Nanobody substitutions against a DUF2132 domain-containing protein

The surface covered by this nanobody was mostly helical. On the target, a bacterial DUF2132 domain-containing protein, it ran from an early helix bearing aspartates and tyrosines to a later one rich in charged residues and glutamines.

Target sequence: MTSQEQPRNPLHGLTLERIVTDLVDYYGWRELGRRVPVRCFNLDPSISSSLKFLRKTPWAREQVEQLYVQTRRADEREQQRRAKRAESSED

Starting nanobody: QVKLQESGGGLVQPGESLTLSCAVSVRISGSSLLGWYRQAPGKQREMVASIRNNIGIYYLDSVKGRFTVSRDNTKNTVKLQMNSLKPEDTAIYYCNAVLRQGGGNYDYWGQGTQVTVSS

Co-folded model of the target and the binder:
Amino acid sequence: MTSQEQPRNPLHGLTLERIVTDLVDYYGWRELGRRVPVRCFNLDPSISSSLKFLRKTPWAREQVEQLYVQTRRADEREQQRRAKRAESSED
Amino acid sequence: QVKLQESGGGLVQPGESLTLSCAVSVRISGSSLLGWYRQAPGKQREMVASIRNNIGIYYLDSVKGRFTVSRDNTKNTVKLQMNSLKPEDTAIYYCNAVLRQGGGNYDYWGQGTQVTVSS
Repeated sequence: MTSQEQPRNPLHGLTLERIVTDLVDYYGWRELGRRVPVRCFNLDPSISSSLKFLRKTPWAREQVEQLYVQTRRADEREQQRRAKRAESSED
Repeated sequence: QVKLQESGGGLVQPGESLTLSCAVSVRISGSSLLGWYRQAPGKQREMVASIRNNIGIYYLDSVKGRFTVSRDNTKNTVKLQMNSLKPEDTAIYYCNAVLRQGGGNYDYWGQGTQVTVSS
């Protein structure tokens, strides 16, 4: 990172709709509701109802955004591990 | 039977662009890891780019800013946009999918498509 002293926002340029859509696609509603136990993920969930709830509920939105950042970081590490295996070894 | 079929390879001049596409014969989910690898003569195979939905995206350092991986789950495809191609990008490019089947994760590979950037 060439600008370590500057504020970083890992969610810059991402809409809430994209974040929720990506998380639902990644985890599914059941696992998402387990990881972020909010009503909109556990009671008749849909993208539109989740967006409506999260836009009005800052504490829940923050938890969703935290999960997204954590998920992205963990997945990057897994993909880097695979890249190193491809580079140095037979499969 | 899972099959991956690459397309879009060819011979181009330095600085030109190509788009590789990979069709996957089964439904791909957000948990599927899809990627592109390449192997040049006399070199080890290397992962060029990979994507697990829009959350997890990896690029080889030498292609960052020039290559873009994307996926379309409705069309069961993954694409690699290659801009500003250089002779060192010359290689056979392989599509890879890691799919969960029967309780395990299984790697599937295409047969490869040749990309040649003339010097």

All structures and binding outcomes here were computed, and none was measured. Numbering is sequential along each chain and follows no antibody scheme.

At the start, CDR2 supplied most of the interface, while binder Y37, M47, N96 and D107 gathered around target R82. Each variant was made from the best design so far, which I call the working design, and compared with it.

The first variant combined S50R and R52K in CDR2. Binder S50 had hydrogen bonded to target Q79, while R52 lay against target Y26 and formed a salt bridge with D75. The variant was predicted to be the weaker binder. No reliable pose emerged, but arginine may have crowded the serine's spot, or lysine may have been a poor substitute for a flat guanidinium group.

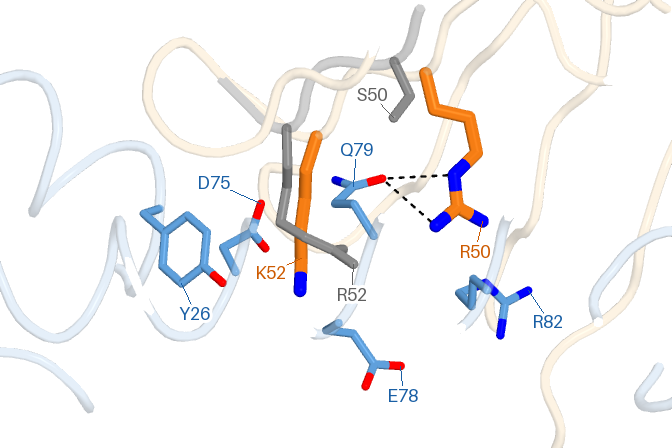
R52K and S50R near target Y26, D75 and Q79, with old side chains gray, new ones orange and target residues blue. Here and below, any dashes link polar atoms that lie close in one sampled model; only those that persist from model to model count as bonds in the text.

Next came I57T, at a CDR2 residue that grazed target E76 and Q79, and G104E, at a CDR3 residue with no lasting contact. Predicted affinity was about the same, and neither was kept. T57 still brushed target Q79 and E104 stayed uninvolved, as might be expected of peripheral positions. Binder I55 gained a backbone hydrogen bond to target R72, without evident benefit.

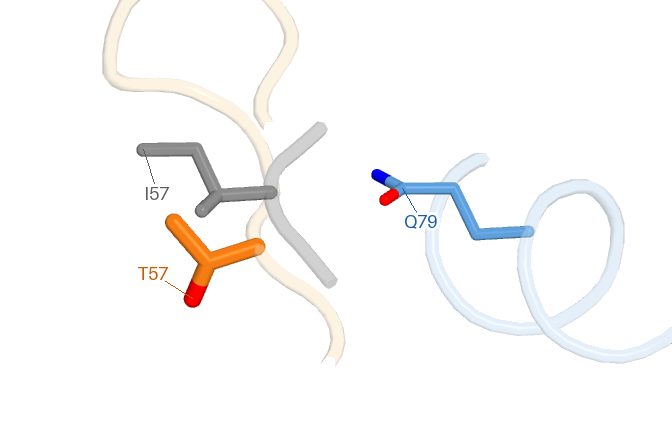
I57T beside target Q79.

I55V and G56P changed neighbors in CDR2. I55 had nestled among target D22, Y26, Y68, T71 and R72, and the G56 backbone had hydrogen bonded to target Q79. This one was dropped, with binding modelled as worse. Its placement was uncertain. Proline restricts the backbone and lacks an amide hydrogen, so it could have distorted the loop, while valine offered less packing surface.

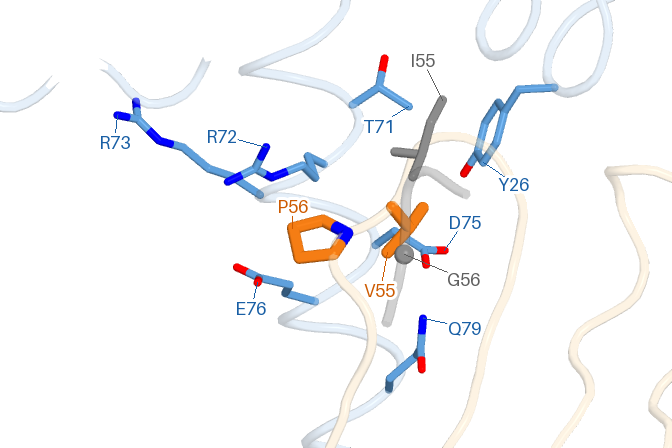
I55V and G56P laid onto the earlier design's pose, near target Y26, R72 and Q79.

L33Y replaced a CDR1 leucine resting against target Q79, and R52G removed the side chain that met target Y26 and D75. The takeaway was that predicted binding deteriorated. The complex could not be modelled with confidence. Losing the salt bridge was a plausible cause, although the larger tyrosine may have contributed.

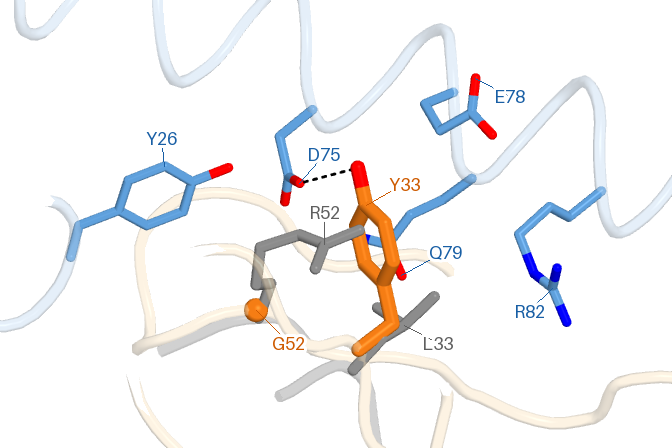
L33Y and R52G near target Y26, D75, Q79 and R82.

N54Q and Y58W altered CDR2, where N54 had touched target R18 and Y58 had covered target Q79, Q80 and A83. Afterward, the binder was expected to hold on about as tightly as the working design, which stayed in place. W58 covered the same patch without the backbone hydrogen bond to Q79, Q54 only skimmed target R18, D22 and Y68, and binder M47 reached target Q79. A different aromatic ring apparently did much the same job.

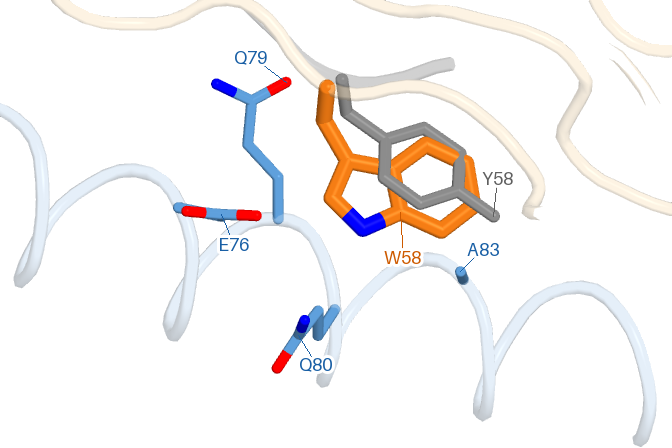
Y58W against target Q79, Q80 and A83.

L33I and I55L swapped isomers at the binder's contact with target Q79 and at its patch around target Y26 and Y68. Given these substitutions, the variant was expected to fall short of the working design. It had no dependable pose. Since size and hydrophobicity hardly changed, branching probably mattered at one or both sites.

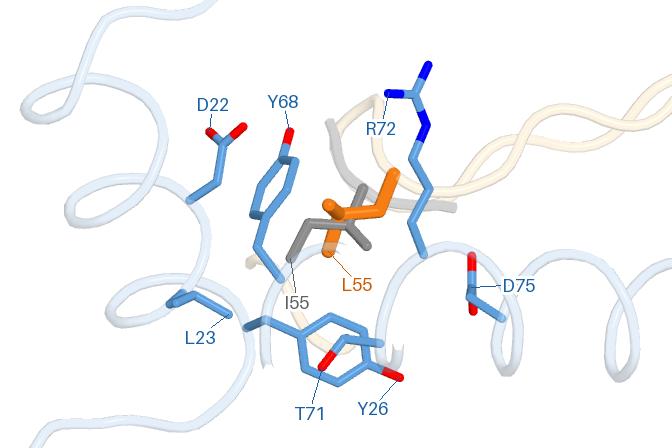
I55L among target D22, Y26, Y68, T71 and R72.

G30D in CDR1 came with V98I in CDR3. G30 had lightly touched target D25 and Y26, and V98 had just reached target R82. This variant came out as the weaker binder in the prediction. Its contacts were unresolved, though a new carboxylate near target D25 could have been repelled.

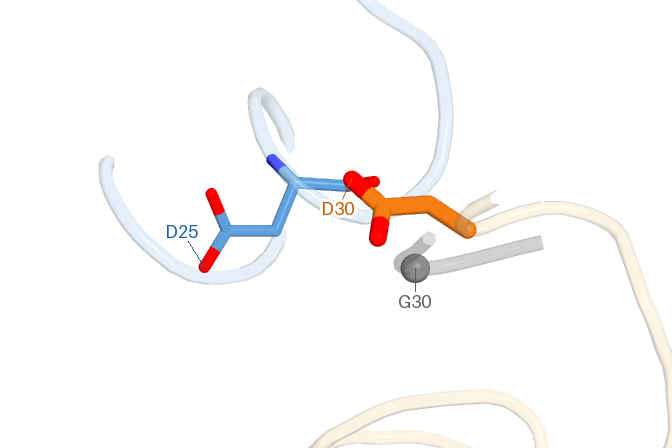
G30D beside target D25.

N54A and Y58T shortened the binder side chains that met target R18 and the Q79, Q80 and A83 patch, respectively. Computed affinity worsened, and no convincing arrangement was found. Threonine probably could not cover the helix as a ring did, but the alanine's effect was not separated out.

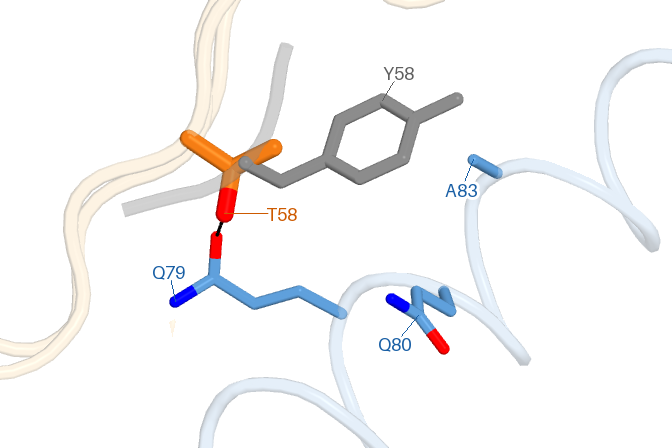
Y58T near target Q79, Q80 and A83.

L33D put a charge where leucine had leaned on target Q79, and I55L again changed the residue lying between target Y26 and Y68. The variant was set aside, with poorer predicted binding. Without a trustworthy structure, I could only suspect the cost of partly burying aspartate, the altered branching at binder position 55, or both.

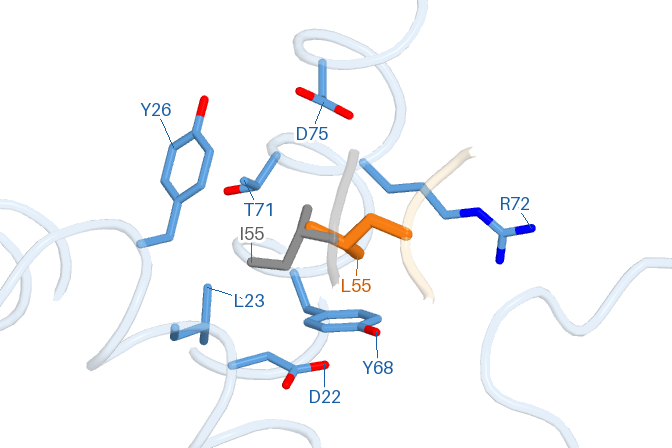
I55L with target L23, Y26, Y68 and R72 around it.

L33F and G56R enlarged two binder residues that had met target Q79, through side-chain packing and a backbone hydrogen bond, respectively. The upshot was a decline in modelled binding. The binding geometry remained unclear, so crowding near that glutamine was only a possible explanation.

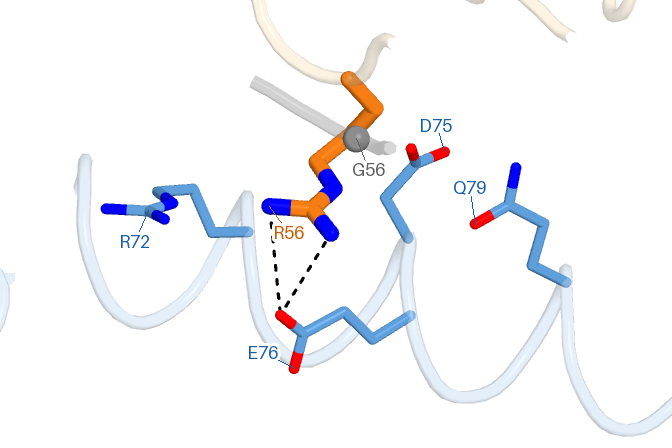
G56R near target R72, D75, E76 and Q79.

S50Y replaced the serine bonded to target Q79, and Y58M replaced the ring over target Q79, Q80 and A83. With both in place, the binder was predicted to grip more loosely than the working design. It could not be placed reliably. Tyrosine may have been too large at 50, and flexible methionine may have covered the helix less well.

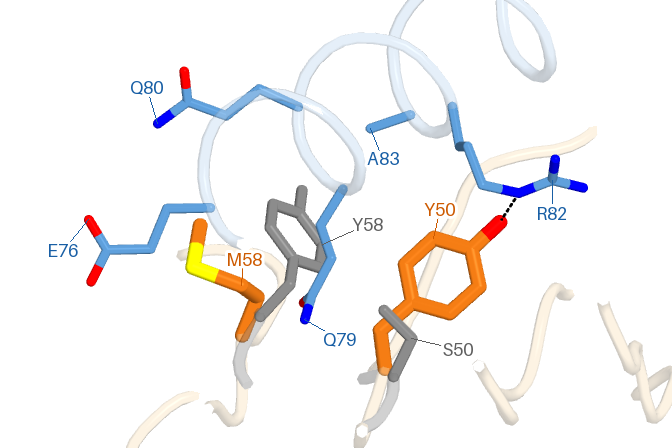
Y58M and S50Y near target Q79, Q80, R82 and A83.

S32A changed a CDR1 residue with no persistent contact, and N53S shortened a CDR2 residue that hydrogen bonded to the backbone of target D22. This variant was expected to surpass the working design by a wide margin, and it took over that role. S53 kept the backbone bond, added a hydrogen bond to target D25 and settled against Y26. Meanwhile, binder S50 and G56 lost their bonds to target Q79, and R52 lost its packing against target D75. The smaller serine plausibly fitted the early helix better, though A32 could have helped indirectly by shaping CDR1.

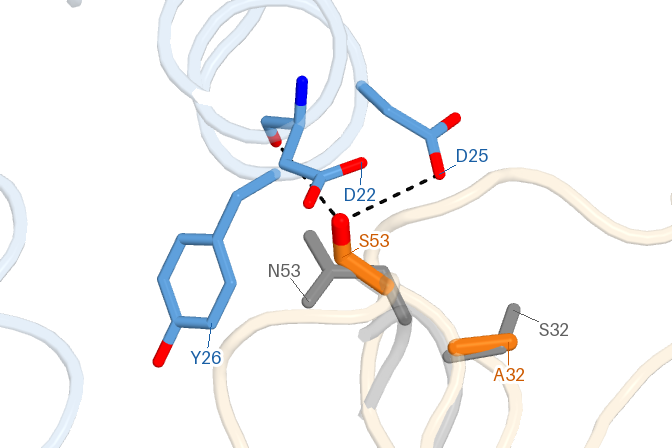
N53S and S32A near target D22, D25 and Y26.

G30A and S31G were built on that design. Both CDR1 residues had grazed target D25, and S31 had also grazed target Y26. The variant was the stronger predicted binder and became the working design. G31 made backbone-to-backbone hydrogen bonds with target D25 and Y26, while A30 brushed target V24 through G28. Binder framework residue R71 gained a salt bridge to target D25 as S53 lost its bond there. Glycine's flexibility may have let the two backbones approach each other.

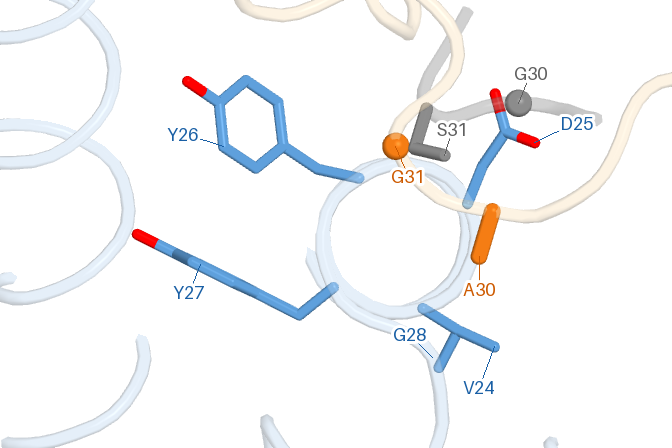
G30A and S31G alongside target V24 through G28.

G31V and R52K followed. G31 had made those backbone bonds, while R52 had packed against and hydrogen bonded to target Y26 and formed salt bridges with D75 and E78. Predicted affinity worsened sharply, leaving no credible pose. Branched valine may have blocked the close backbone approach, and lysine may have been unable to serve all of the arginine's partners.

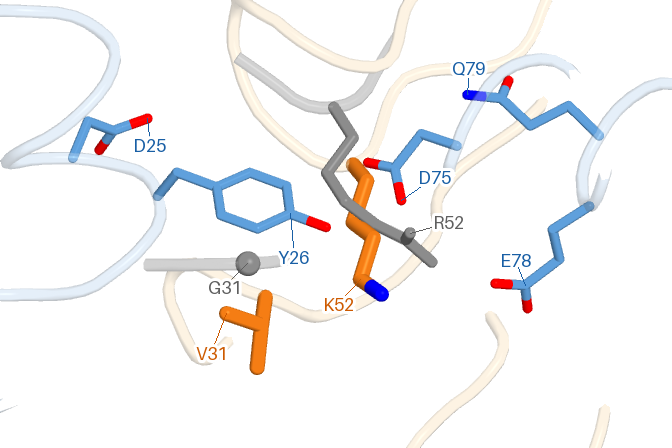
R52K and G31V near target D25, Y26, D75 and E78.

A30Y enlarged the alanine skimming target V24 through G28, and N96S shortened a CDR3 residue hydrogen bonded to target R82. This was a keeper, modelled to bind better, and it became the working design. Y30 lay against target D25, Y27 and G28. S96 had no stable contact, and target R82 also lost its hydrogen bond with binder Y37 and its salt bridge with binder D107. The ring's packing at the end of the helix probably outweighed those losses, though neither substitution was tested alone.

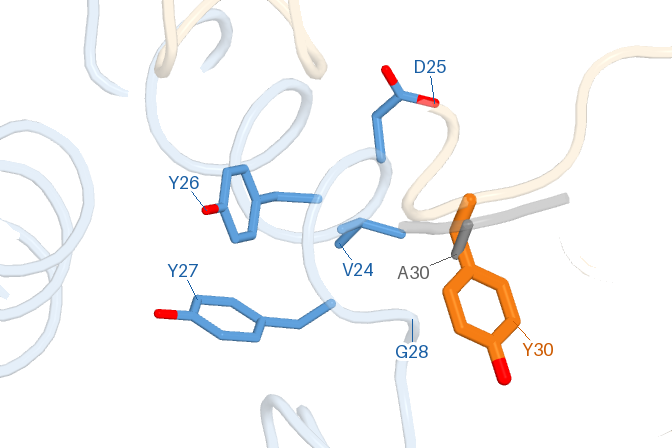
A30Y beside target D25, Y27 and G28.

S53F was paired with I55L. S53 had bonded to the target's D22 backbone and touched D25 and Y26, while I55 had sat among target D22, L23, Y26, Y68, T71 and R72. The takeaway here was a large drop in predicted binding. F53 packed only against target D22, and L55 only against target Y68 and R72. Binder G31 lost its bond to target Y26, among other losses, and gains such as a restored bond from binder S50 to target Q79 did not compensate. The altered loop seemed to fit poorly against the early helix.

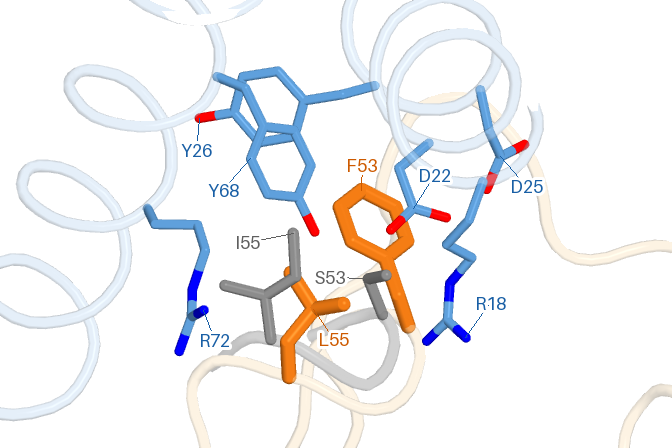
I55L and S53F near target D22, Y26, Y68 and R72, with the old binder laid onto the new pose.

S50T changed a serine now only just reaching target Q79, and S53W replaced the one tucked against target D22, D25 and Y26. After these substitutions, the binder was computed to hold on far more loosely than the working design. T50 remained marginal. W53 hydrogen bonded with target R18 and D22 and packed against D22, Y26, Y68 and R72, but the pose shifted. Despite some new contacts elsewhere, binder Y30 left target Y27 and G28, and G31 lost its bond to target D25. Accommodating tryptophan apparently came at the expense of the CDR1 fit.

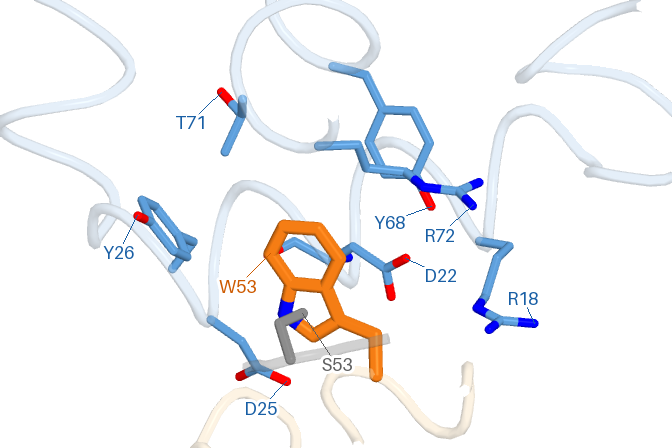
S53W among target R18, D22, Y26, Y68 and R72.

R52F and S53Y replaced the arginine paired with target D75 and E78 and the serine bonded to target D22. Given both, the variant was expected to fall far short of the working design. No pose was dependable, but phenylalanine cannot form salt bridges, and tyrosine probably shared the size problem of the other rings tried at 53.

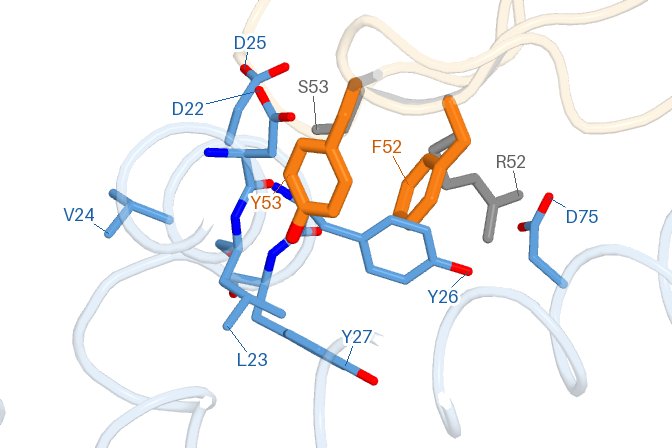
R52F and S53Y laid onto the earlier design's pose, near target D22, D25, Y26 and D75.

I55V trimmed the isoleucine lying between the target's helices, and Y58F removed the hydroxyl from the ring over target Q79, Q80 and A83. The variant was predicted to be the weaker binder. F58 kept the same partners, while V55 kept all but target L23. Binder N73 gained a hydrogen bond to target D25, and binder Q44 lost one to the backbone of target E87. Valine's shorter reach was a likely cause, although the missing hydroxyl could not be ruled out.

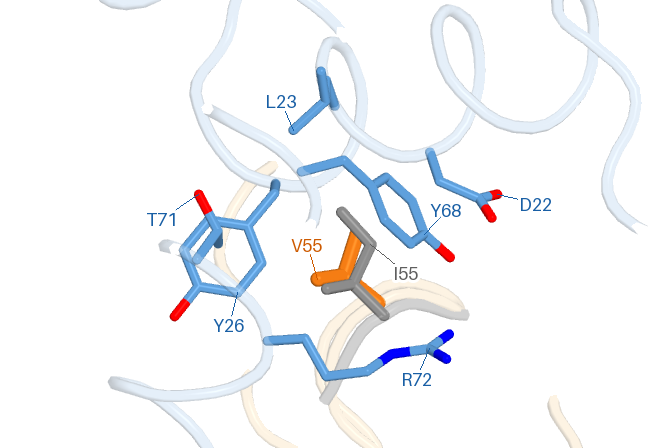
I55V among target D22, L23, Y26, Y68, T71 and R72.

The best design overall carried G30Y, S31G, S32A, N53S and N96S relative to the start. It was predicted to bind far better than the starting nanobody, and its interface was modelled with confidence.

Final sequence: QVKLQESGGGLVQPGESLTLSCAVSVRISYGALLGWYRQAPGKQREMVASIRSNIGIYYLDSVKGRFTVSRDNTKNTVKLQMNSLKPEDTAIYYCSAVLRQGGGNYDYWGQGTQVTVSS

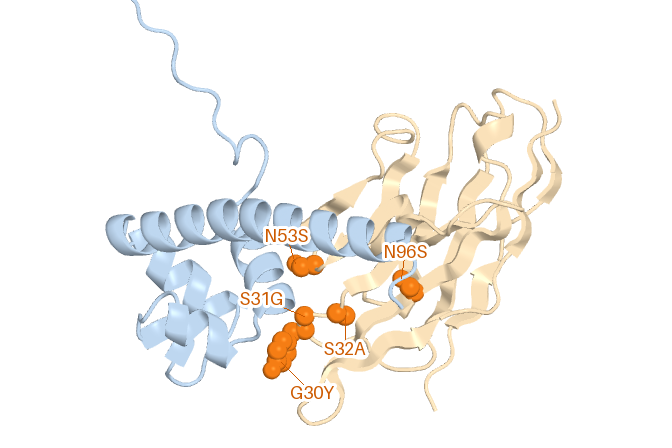
The final complex, with the target pale blue, the binder pale orange and side chains that differ from the start as orange spheres.

The predictions favored a binder that fitted closely against the target's D22 to G28 stretch, with tyrosine at binder position 30 for packing, glycine at 31 for backbone hydrogen bonds and a small polar serine at 53. They also favored keeping arginine at 52 for target Y26, D75 and E78, isoleucine at 55 between the helices, leucine at 33 against target Q79 and R82, and tyrosine or tryptophan at 58 over target Q79, Q80 and A83. Several polar contacts to target Q79 and R82 appeared expendable.

They disfavored variants with large rings at binder position 53, aspartate at 30, valine at 31, bulky residues at 50, proline or arginine at 56, or any tested replacement of L33, R52 or I55, even a conservative one. Because the substitutions came in pairs, each of these single-position preferences remained an inference.